Biochemist: The target is a DUF1858 domain-containing protein from Bacteroidota, possibly just one domain of it: MKPEINRQILVEDLIRDYPFAGRFLSDRGLQCIICGEPVWGTLEELALDKNYTEQQISELISALNQAAAVS

The starting minibinder is: SEIERLLRRIDSDDPVLQLFKRRLLEYSREVSGEFARDLADTARDVVRFYRSGSFEDAFRVMMKLRRLRVEARRDPRYMKAFNALYLIYRRAAQ

Predicted structure:
């Protein structure tokens, strides 16, 4: 069973269980793979580190879930 | 606590870094034993890197973080503390 896409999902789990997510995040300035390894931390933490606002994080989660639903 | 004293030495005005510092303080209260000792030891090296900016210190921090993560993976509370310290390091390395 795939984990739910929420703020607390680990980036490594998101990329493993949702293959589209790596490019999706990269296209939005959220580099999630460095030196062949997923970045560590939660999706929220990655976004915060890239100066996303709370609204932008909410929109990101919504967009990721929408993208996952059409797969 | 030792984590609190160490984090005060990272005196950045960066609000995101300050958020991660507050989170590490909160999460460190939920960890104990060898992991807590290793967390503090690694935090000490993060502070050293913050002050020096050197590649040698950055490399040392990353090697310790890799080891600390293996310890943290088995407990979500330990993983939260690990992630916060890692993000402090990544933000400080910016």
């Amino acid at each position: 069973m795939k984990p739910e896409i929420n703020r607390q999902i680990l980036v490594e789990d998101l990329i493993r269980d949702y293959p589209f997510a790596g490019r999706f995040l990269s296209d939005r300035g959220l580099q999630c793979i460095i030196c062949g390894e997923p970045v560590w931390g939660t999706l929220e933490e990655l976004a915060l580190d890239k100066n996303y606002t709370e609204q932008q994080i909410s929109e990101l989660i919504s967009a990721l879930n929408q993208a996952a639903a059409v797969s | 606590s030792e984590i609190e004293r160490l984090l005060r030495r990272i005196d950045s005005d960066d609000p995101v870094l300050q958020l991660f510092k507050r989170r590490l303080l909160e999460y460190s209260r939920e960890v104990s034993g060898e992991f807590a000792r290793d967390l503090a030891d690694t935090a000490r090296d993060v502070v050293r890197f913050y002050r020096s900016g050197s590649f040698e210190d950055a490399f040392r921090v990353m090697m310790k973080l890799r080891r600390l993560r293996v310890e943290a993976r088995r407990d979500p509370r330990y993983m939260k503390a690990f992630n916060a310290l890692y993000l402090i390091y990544r933000r400080a390395a910016q």

Structural biologist: All the structures and binding outcomes here are computed predictions, not measurements.

Biochemist: The first variant makes A84Q, L87Y and A92L in binder helix 5. What happens?

Structural biologist: Leu87 rests against the target's Glu45 and Asp49, while neither alanine has a steady target contact. Computed binding goes down sharply, so the starting design remains the current lead. The variant cannot be placed reliably on the target, leaving its contacts unknown and the three changes hard to separate.

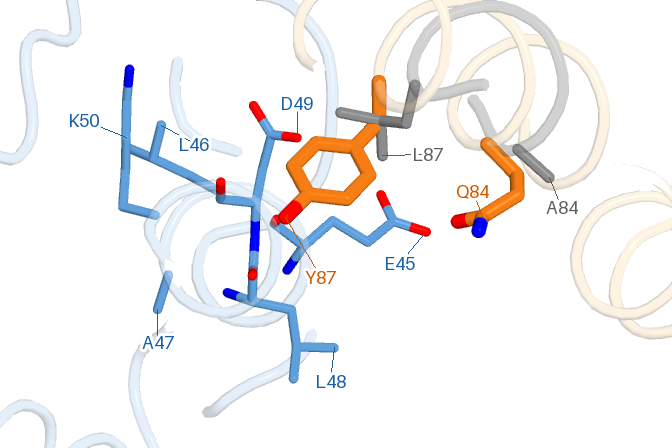
L87Y and A84Q overlaid on the earlier design's pose near target Glu45 and Asp49, with old side chains gray, new ones orange and target residues blue. Here and below, any dashes link polar atoms that lie close in one sampled model; the discussion ignores those that don't recur across predictions.

Biochemist: What about L87Y with N83R and R91L?

Structural biologist: The binder's Asn83 sits against target Gly41. Its Arg91 forms a salt bridge with target Asp49 and hydrogen bonds to that residue's backbone and to Asn51. This is a far poorer predicted binder, with no dependable bound structure. Leucine cannot reproduce arginine's polar bonds, which may be part of the cost.

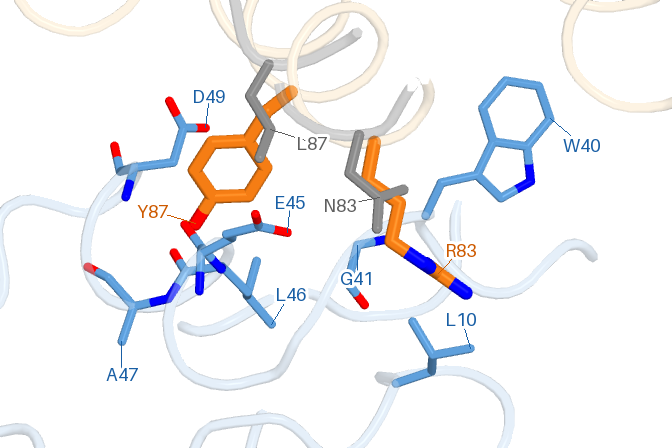
N83R and L87Y overlaid on the earlier pose, near target Trp40, Gly41 and Glu45.

Biochemist: And L65S, R69V and R91T together?

Structural biologist: In binder helix 4, Leu65 grazes target Trp40, while Arg69 lies against that ring and pairs with target Glu12. Arg91 holds target Asp49 and Asn51. The combination is computed to be highly unfavorable. Its geometry is uncertain, but it removes positive charges facing acidic residues, a plausible penalty.

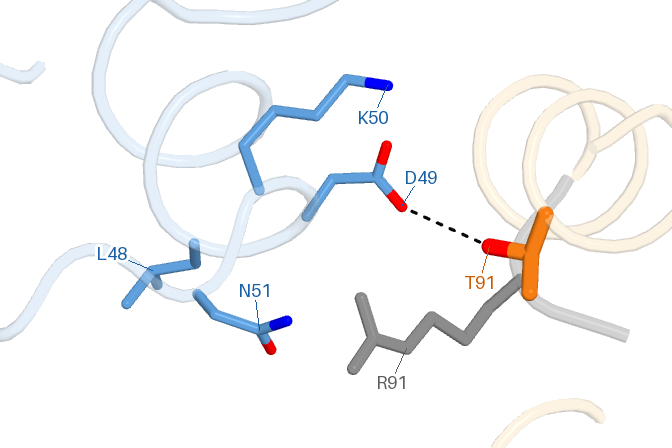
R91T beside target Asp49 and Asn51.

Biochemist: How do L19R and Y86S fare?

Structural biologist: Leu19, in binder helix 2, meets target Leu48, and Tyr86, in helix 5, meets target Trp40. The pair is predicted to impair binding. No clear arrangement emerges, though I suspect that a charge facing leucine and a small serine facing tryptophan make poor substitutes for nonpolar packing.

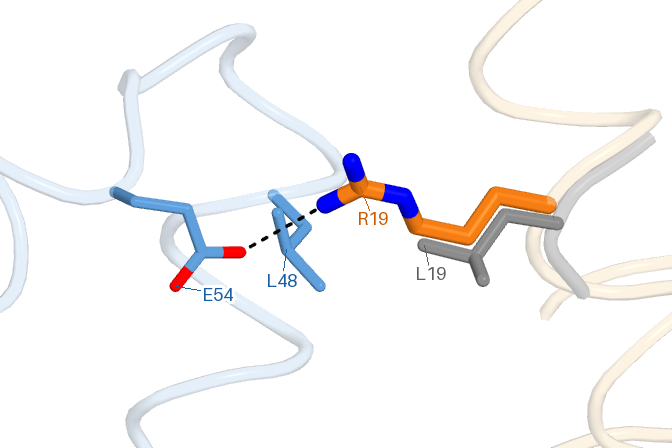
L19R with target Leu48 and Glu54.

Biochemist: What do R69M and N83S do?

Structural biologist: They replace the binder arginine touching target Glu12 and Trp40, and the asparagine against target Gly41. Computed binding goes down, and the new contacts are unresolved. Methionine could still lie along a ring but cannot form a salt bridge, and serine may be too short to reach the glycine.

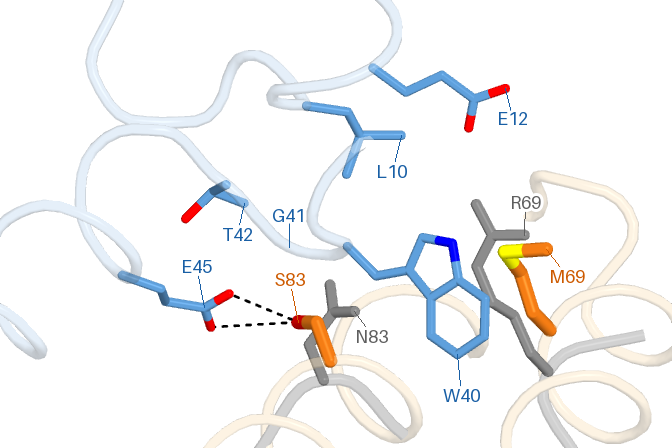
N83S and R69M with target Glu12, Trp40 and Gly41.

Biochemist: Suppose the only change is A84Q.

Structural biologist: The binder's Ala84 has no regular partner on the target. Glutamine there is computed to be strongly unfavorable, with no trustworthy placement. Contacts don't explain it; perhaps the larger side chain disturbs the packing of the binder's own helices. This change alone could account for the first variant's result.

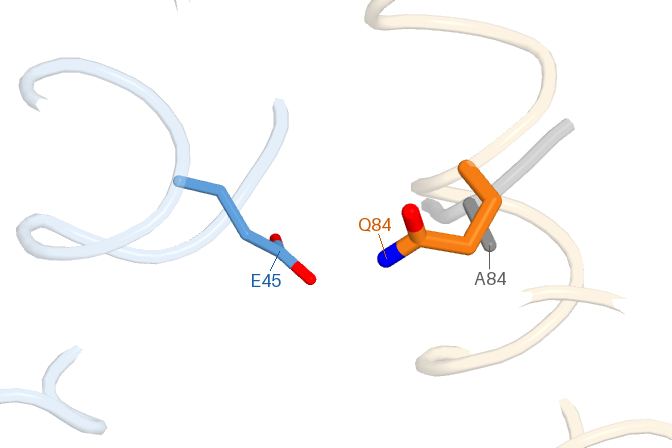
A84Q overlaid on the earlier pose, near target Glu45.

Biochemist: What comes of R23N, R69Y and R91T?

Structural biologist: These binder arginines form salt bridges with target Glu44, Glu12 and Asp49, respectively. Computed binding falls steeply. The complex is too uncertain to read, but all the replacements are neutral, so lost charge complementarity is a reasonable guess.

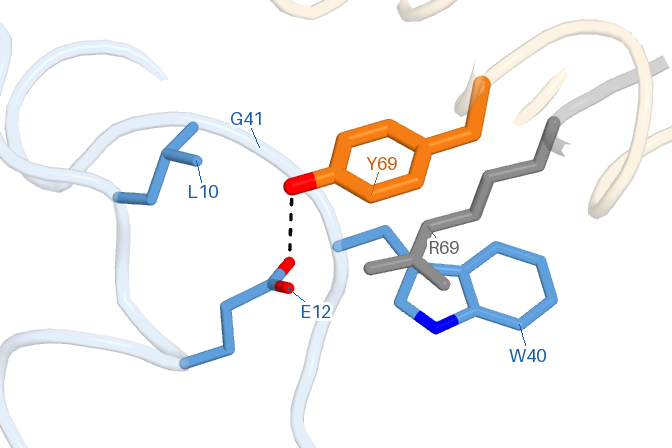
R69Y near target Glu12 and Trp40.

Biochemist: And L19I, Y86E and R91K?

Structural biologist: The binder's Leu19 touches target Leu48, its Tyr86 touches Trp40, and its Arg91 bonds to Asp49 and Asn51. The variant is a much poorer predicted binder and has no settled position. Glutamate removes an aromatic surface, while lysine keeps the charge but lacks arginine's hydrogen-bonding geometry. Either could matter, as could isoleucine's different branching.

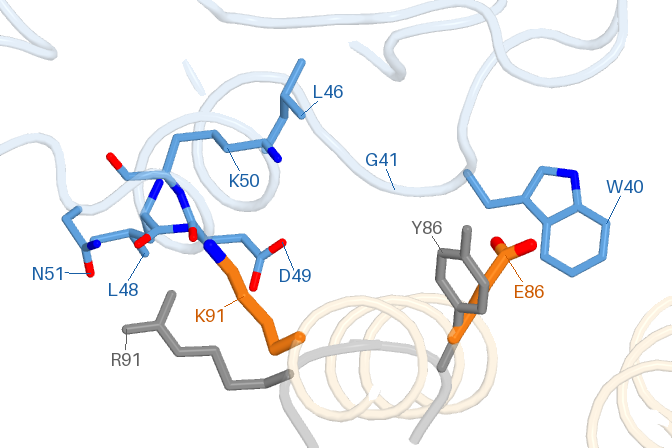
R91K and Y86E overlaid on the earlier pose, with target Trp40, Asp49 and Asn51.

Biochemist: What does V70A do by itself?

Structural biologist: Val70, in binder helix 4, makes no lasting target contact. Computed binding goes up, and this becomes the current lead. Ala70 doesn't engage the target either, but the binder's loop residue Arg74 gains salt bridges to target Glu12 and Asp13, while also approaching the like-charged Arg16. The smaller side chain may let the loop settle toward that acidic patch.

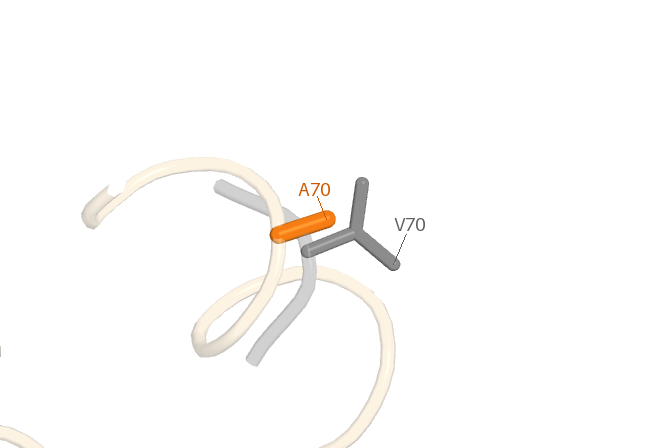
V70A, with no target residue close enough to draw.

Biochemist: With Ala70 carried forward, what about M63E?

Structural biologist: Met63 is also in binder helix 4, without a steady target partner. Computed binding is essentially unchanged, so the change is not kept. Glutamate finds no partner either, which probably explains the indifference.

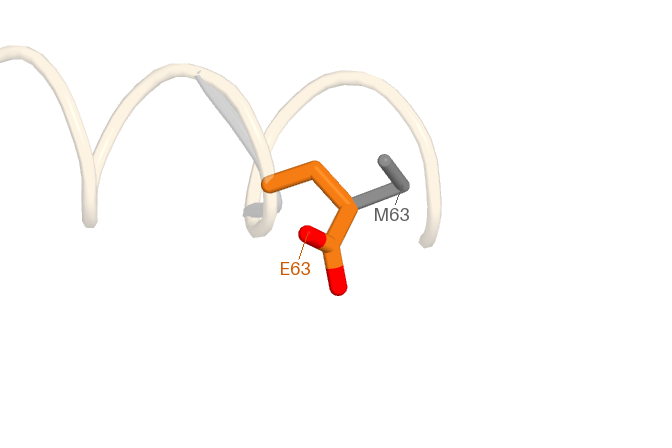
M63E, with no target residue within drawing range.

Biochemist: And A84Q on this Ala70 background?

Structural biologist: The binder's Ala84 still lacks a consistent target contact. The change is again predicted to impair binding severely, leaving the bound arrangement undefined. Seeing this on both backgrounds suggests that the position has little room, although only glutamine has tested that.

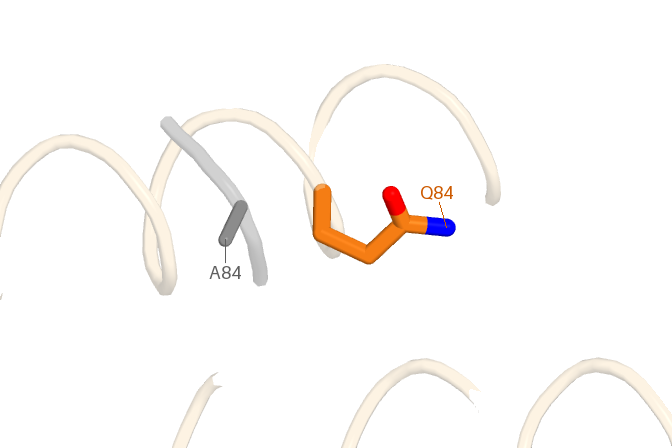
A84Q, with no target residue near enough to show.

Biochemist: How about R69V, F82W and Y86I?

Structural biologist: The binder's Arg69, Phe82 and Tyr86 all press against target Trp40, and Arg69 also pairs with target Glu12. Computed binding drops a long way. There are no reliable new contacts to inspect, but reshaping so much of the tryptophan's surroundings while removing a salt bridge probably spoils the fit.

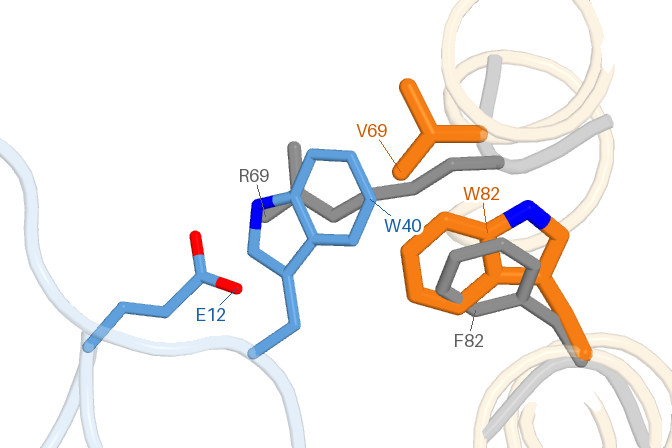
R69V and F82W overlaid on the earlier pose, with target Glu12 and Trp40.

Biochemist: What happens with F20H and R69L?

Structural biologist: Phe20, in binder helix 2, leans on target Leu48, and Arg69 spans target Glu12 and Trp40. The pair is computed to be very unfavorable, with no convincing placement. Histidine is more polar than phenylalanine, and leucine cannot pair with glutamate. Every Arg69 replacement so far accompanies a predicted loss, suggesting that it matters, but none is made alone.

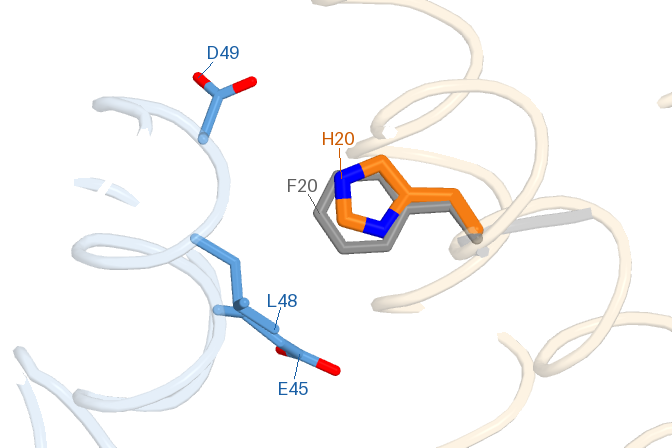
F20H overlaid on the earlier pose, near target Glu45, Leu48 and Asp49.

Biochemist: What about A43L with L87Y?

Structural biologist: Ala43, in binder helix 3, has no steady target contact, and in the current lead Leu87 touches just target Glu45. Computed binding goes up greatly, and both changes join the current lead. Tyr87 hydrogen bonds to the backbone of target Trp40 and lies against Glu45, Leu46 and Asp49. The binder's Phe20 also picks up target Glu45.

Tyrosine offers a broad ring tipped with a hydroxyl, which seems to suit this partly polar surface. Leu43 makes no target contact but could help within the binder, so the credit belongs to the pair. The earlier losses involving L87Y may reflect its companion changes or the different background.

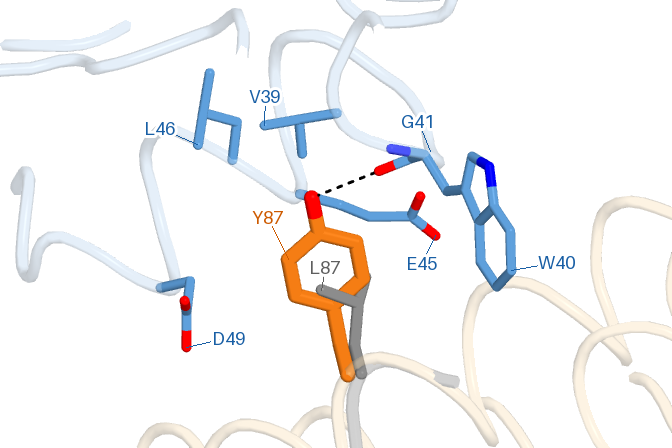
L87Y among target Trp40, Glu45, Leu46 and Asp49.

Biochemist: From there, what do F20Q and Q94I do?

Structural biologist: The binder's Phe20 now contacts target Glu45 and Leu48, and its terminal Gln94 brushes Asp49. This is a far poorer predicted binder. Gln20 only skims target Glu45, and Ile94 has no persistent contact. Losing the phenyl ring's packing is the likelier cause, though the changes aren't separated.

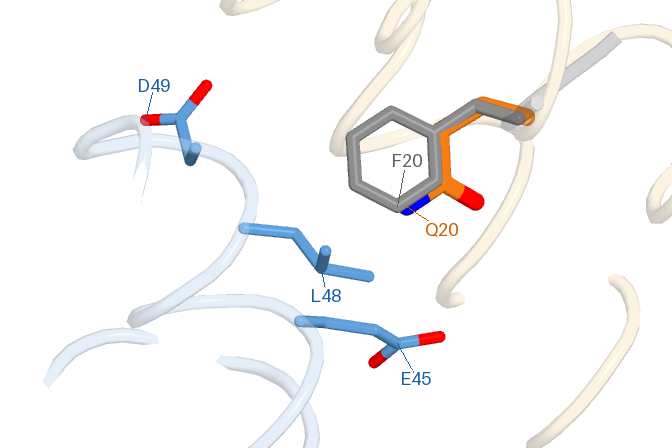
F20Q beside target Glu45, Leu48 and Asp49.

Biochemist: And the charge reversals R9E, R22E and R74E?

Structural biologist: Arg9 and Arg22, in binder helices 1 and 2, have no stable target partners. Arg74 pairs with target Glu12 and Asp13, close to Arg16. The set is predicted to impair binding. None of the glutamates engages the target, and I would suspect the lost Arg74 salt bridges, perhaps along with a more negative binder facing an acidic surface.

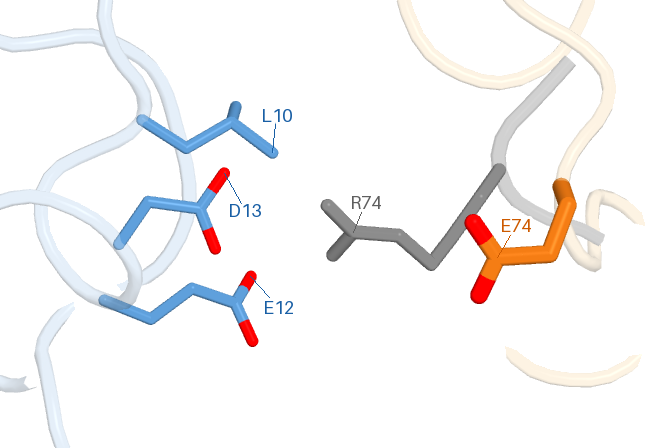
R74E near target Glu12 and Asp13.

Biochemist: What about R9E with A36Y and F82V?

Structural biologist: Of these binder residues, only Phe82 steadily touches the target, at Trp40. The variant is a better predicted binder and becomes the current lead. Val82 still meets target Trp40, and the binder's Leu65 and Tyr87 now pack against it too, although Phe20 loses target Leu48. The smaller valine may let its neighbors close around the tryptophan. Glu9 and Tyr36 make no regular target contact, but could contribute indirectly.

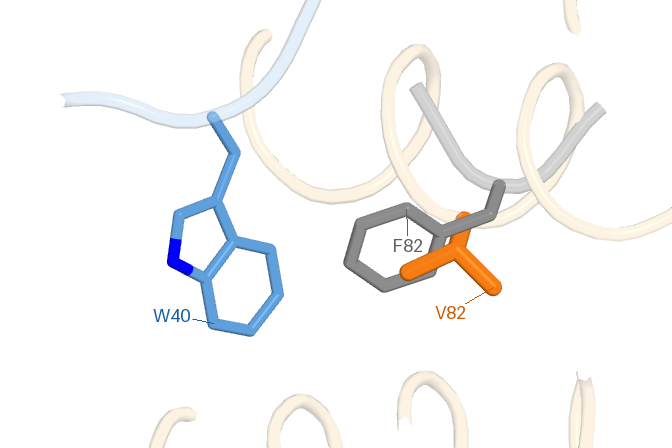
F82V against target Trp40.

Biochemist: Which design comes out best overall?

Structural biologist: That one, carrying R9E, A36Y, A43L, V70A, F82V and L87Y. It is a far better predicted binder than the start, with a confidently modelled interface. Its sequence is: SEIERLLREIDSDDPVLQLFKRRLLEYSREVSGEFYRDLADTLRDVVRFYRSGSFEDAFRVMMKLRRLRAEARRDPRYMKAVNALYYIYRRAAQ

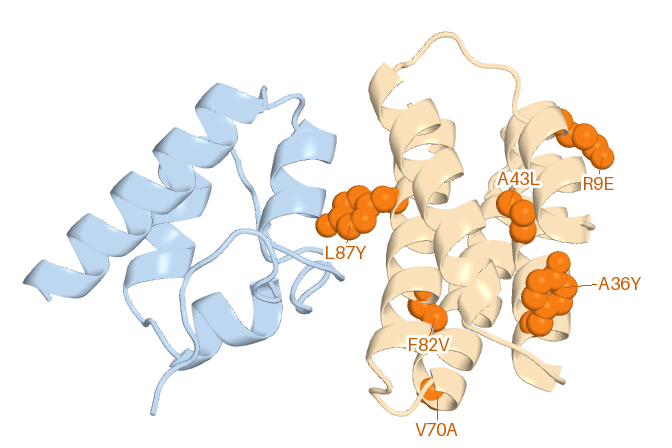
The final complex, with the target pale blue, the binder pale orange and side chains that differ from the start as orange spheres.

Biochemist: So what does this target want from a binder?

Structural biologist: The predictions favor a close-fitting enclosure for target Trp40, built from the binder's Met62, Leu65, Arg66, Arg69, Val82, Tyr86 and Tyr87. Nonpolar side chains, aromatic rings and long arginines all take part, and valine is enough at position 82. Tyrosine appears well suited to 87, where it combines packing with a backbone hydrogen bond. Nearby, binder Asn83 meets target Gly41, while the hydrophobic Leu19 and Phe20 cover target Leu48 and Glu45.

Around that center, they favor arginines facing the target's acids: binder Arg23 with Glu44, Arg69 with Glu12, and Arg90 and Arg91 with Asp49. Arg91 also hydrogen bonds to target Asn51, while Arg90 sits near the like-charged Lys50. Alanine is favored at binder position 70, possibly by helping the following loop approach the target.

The clearest thing to avoid is glutamine at binder position 84. The predictions also disfavor variants that strip the interface arginines, put polar residues at 20 or remove the ring at 86, though those lessons all rest on combined changes.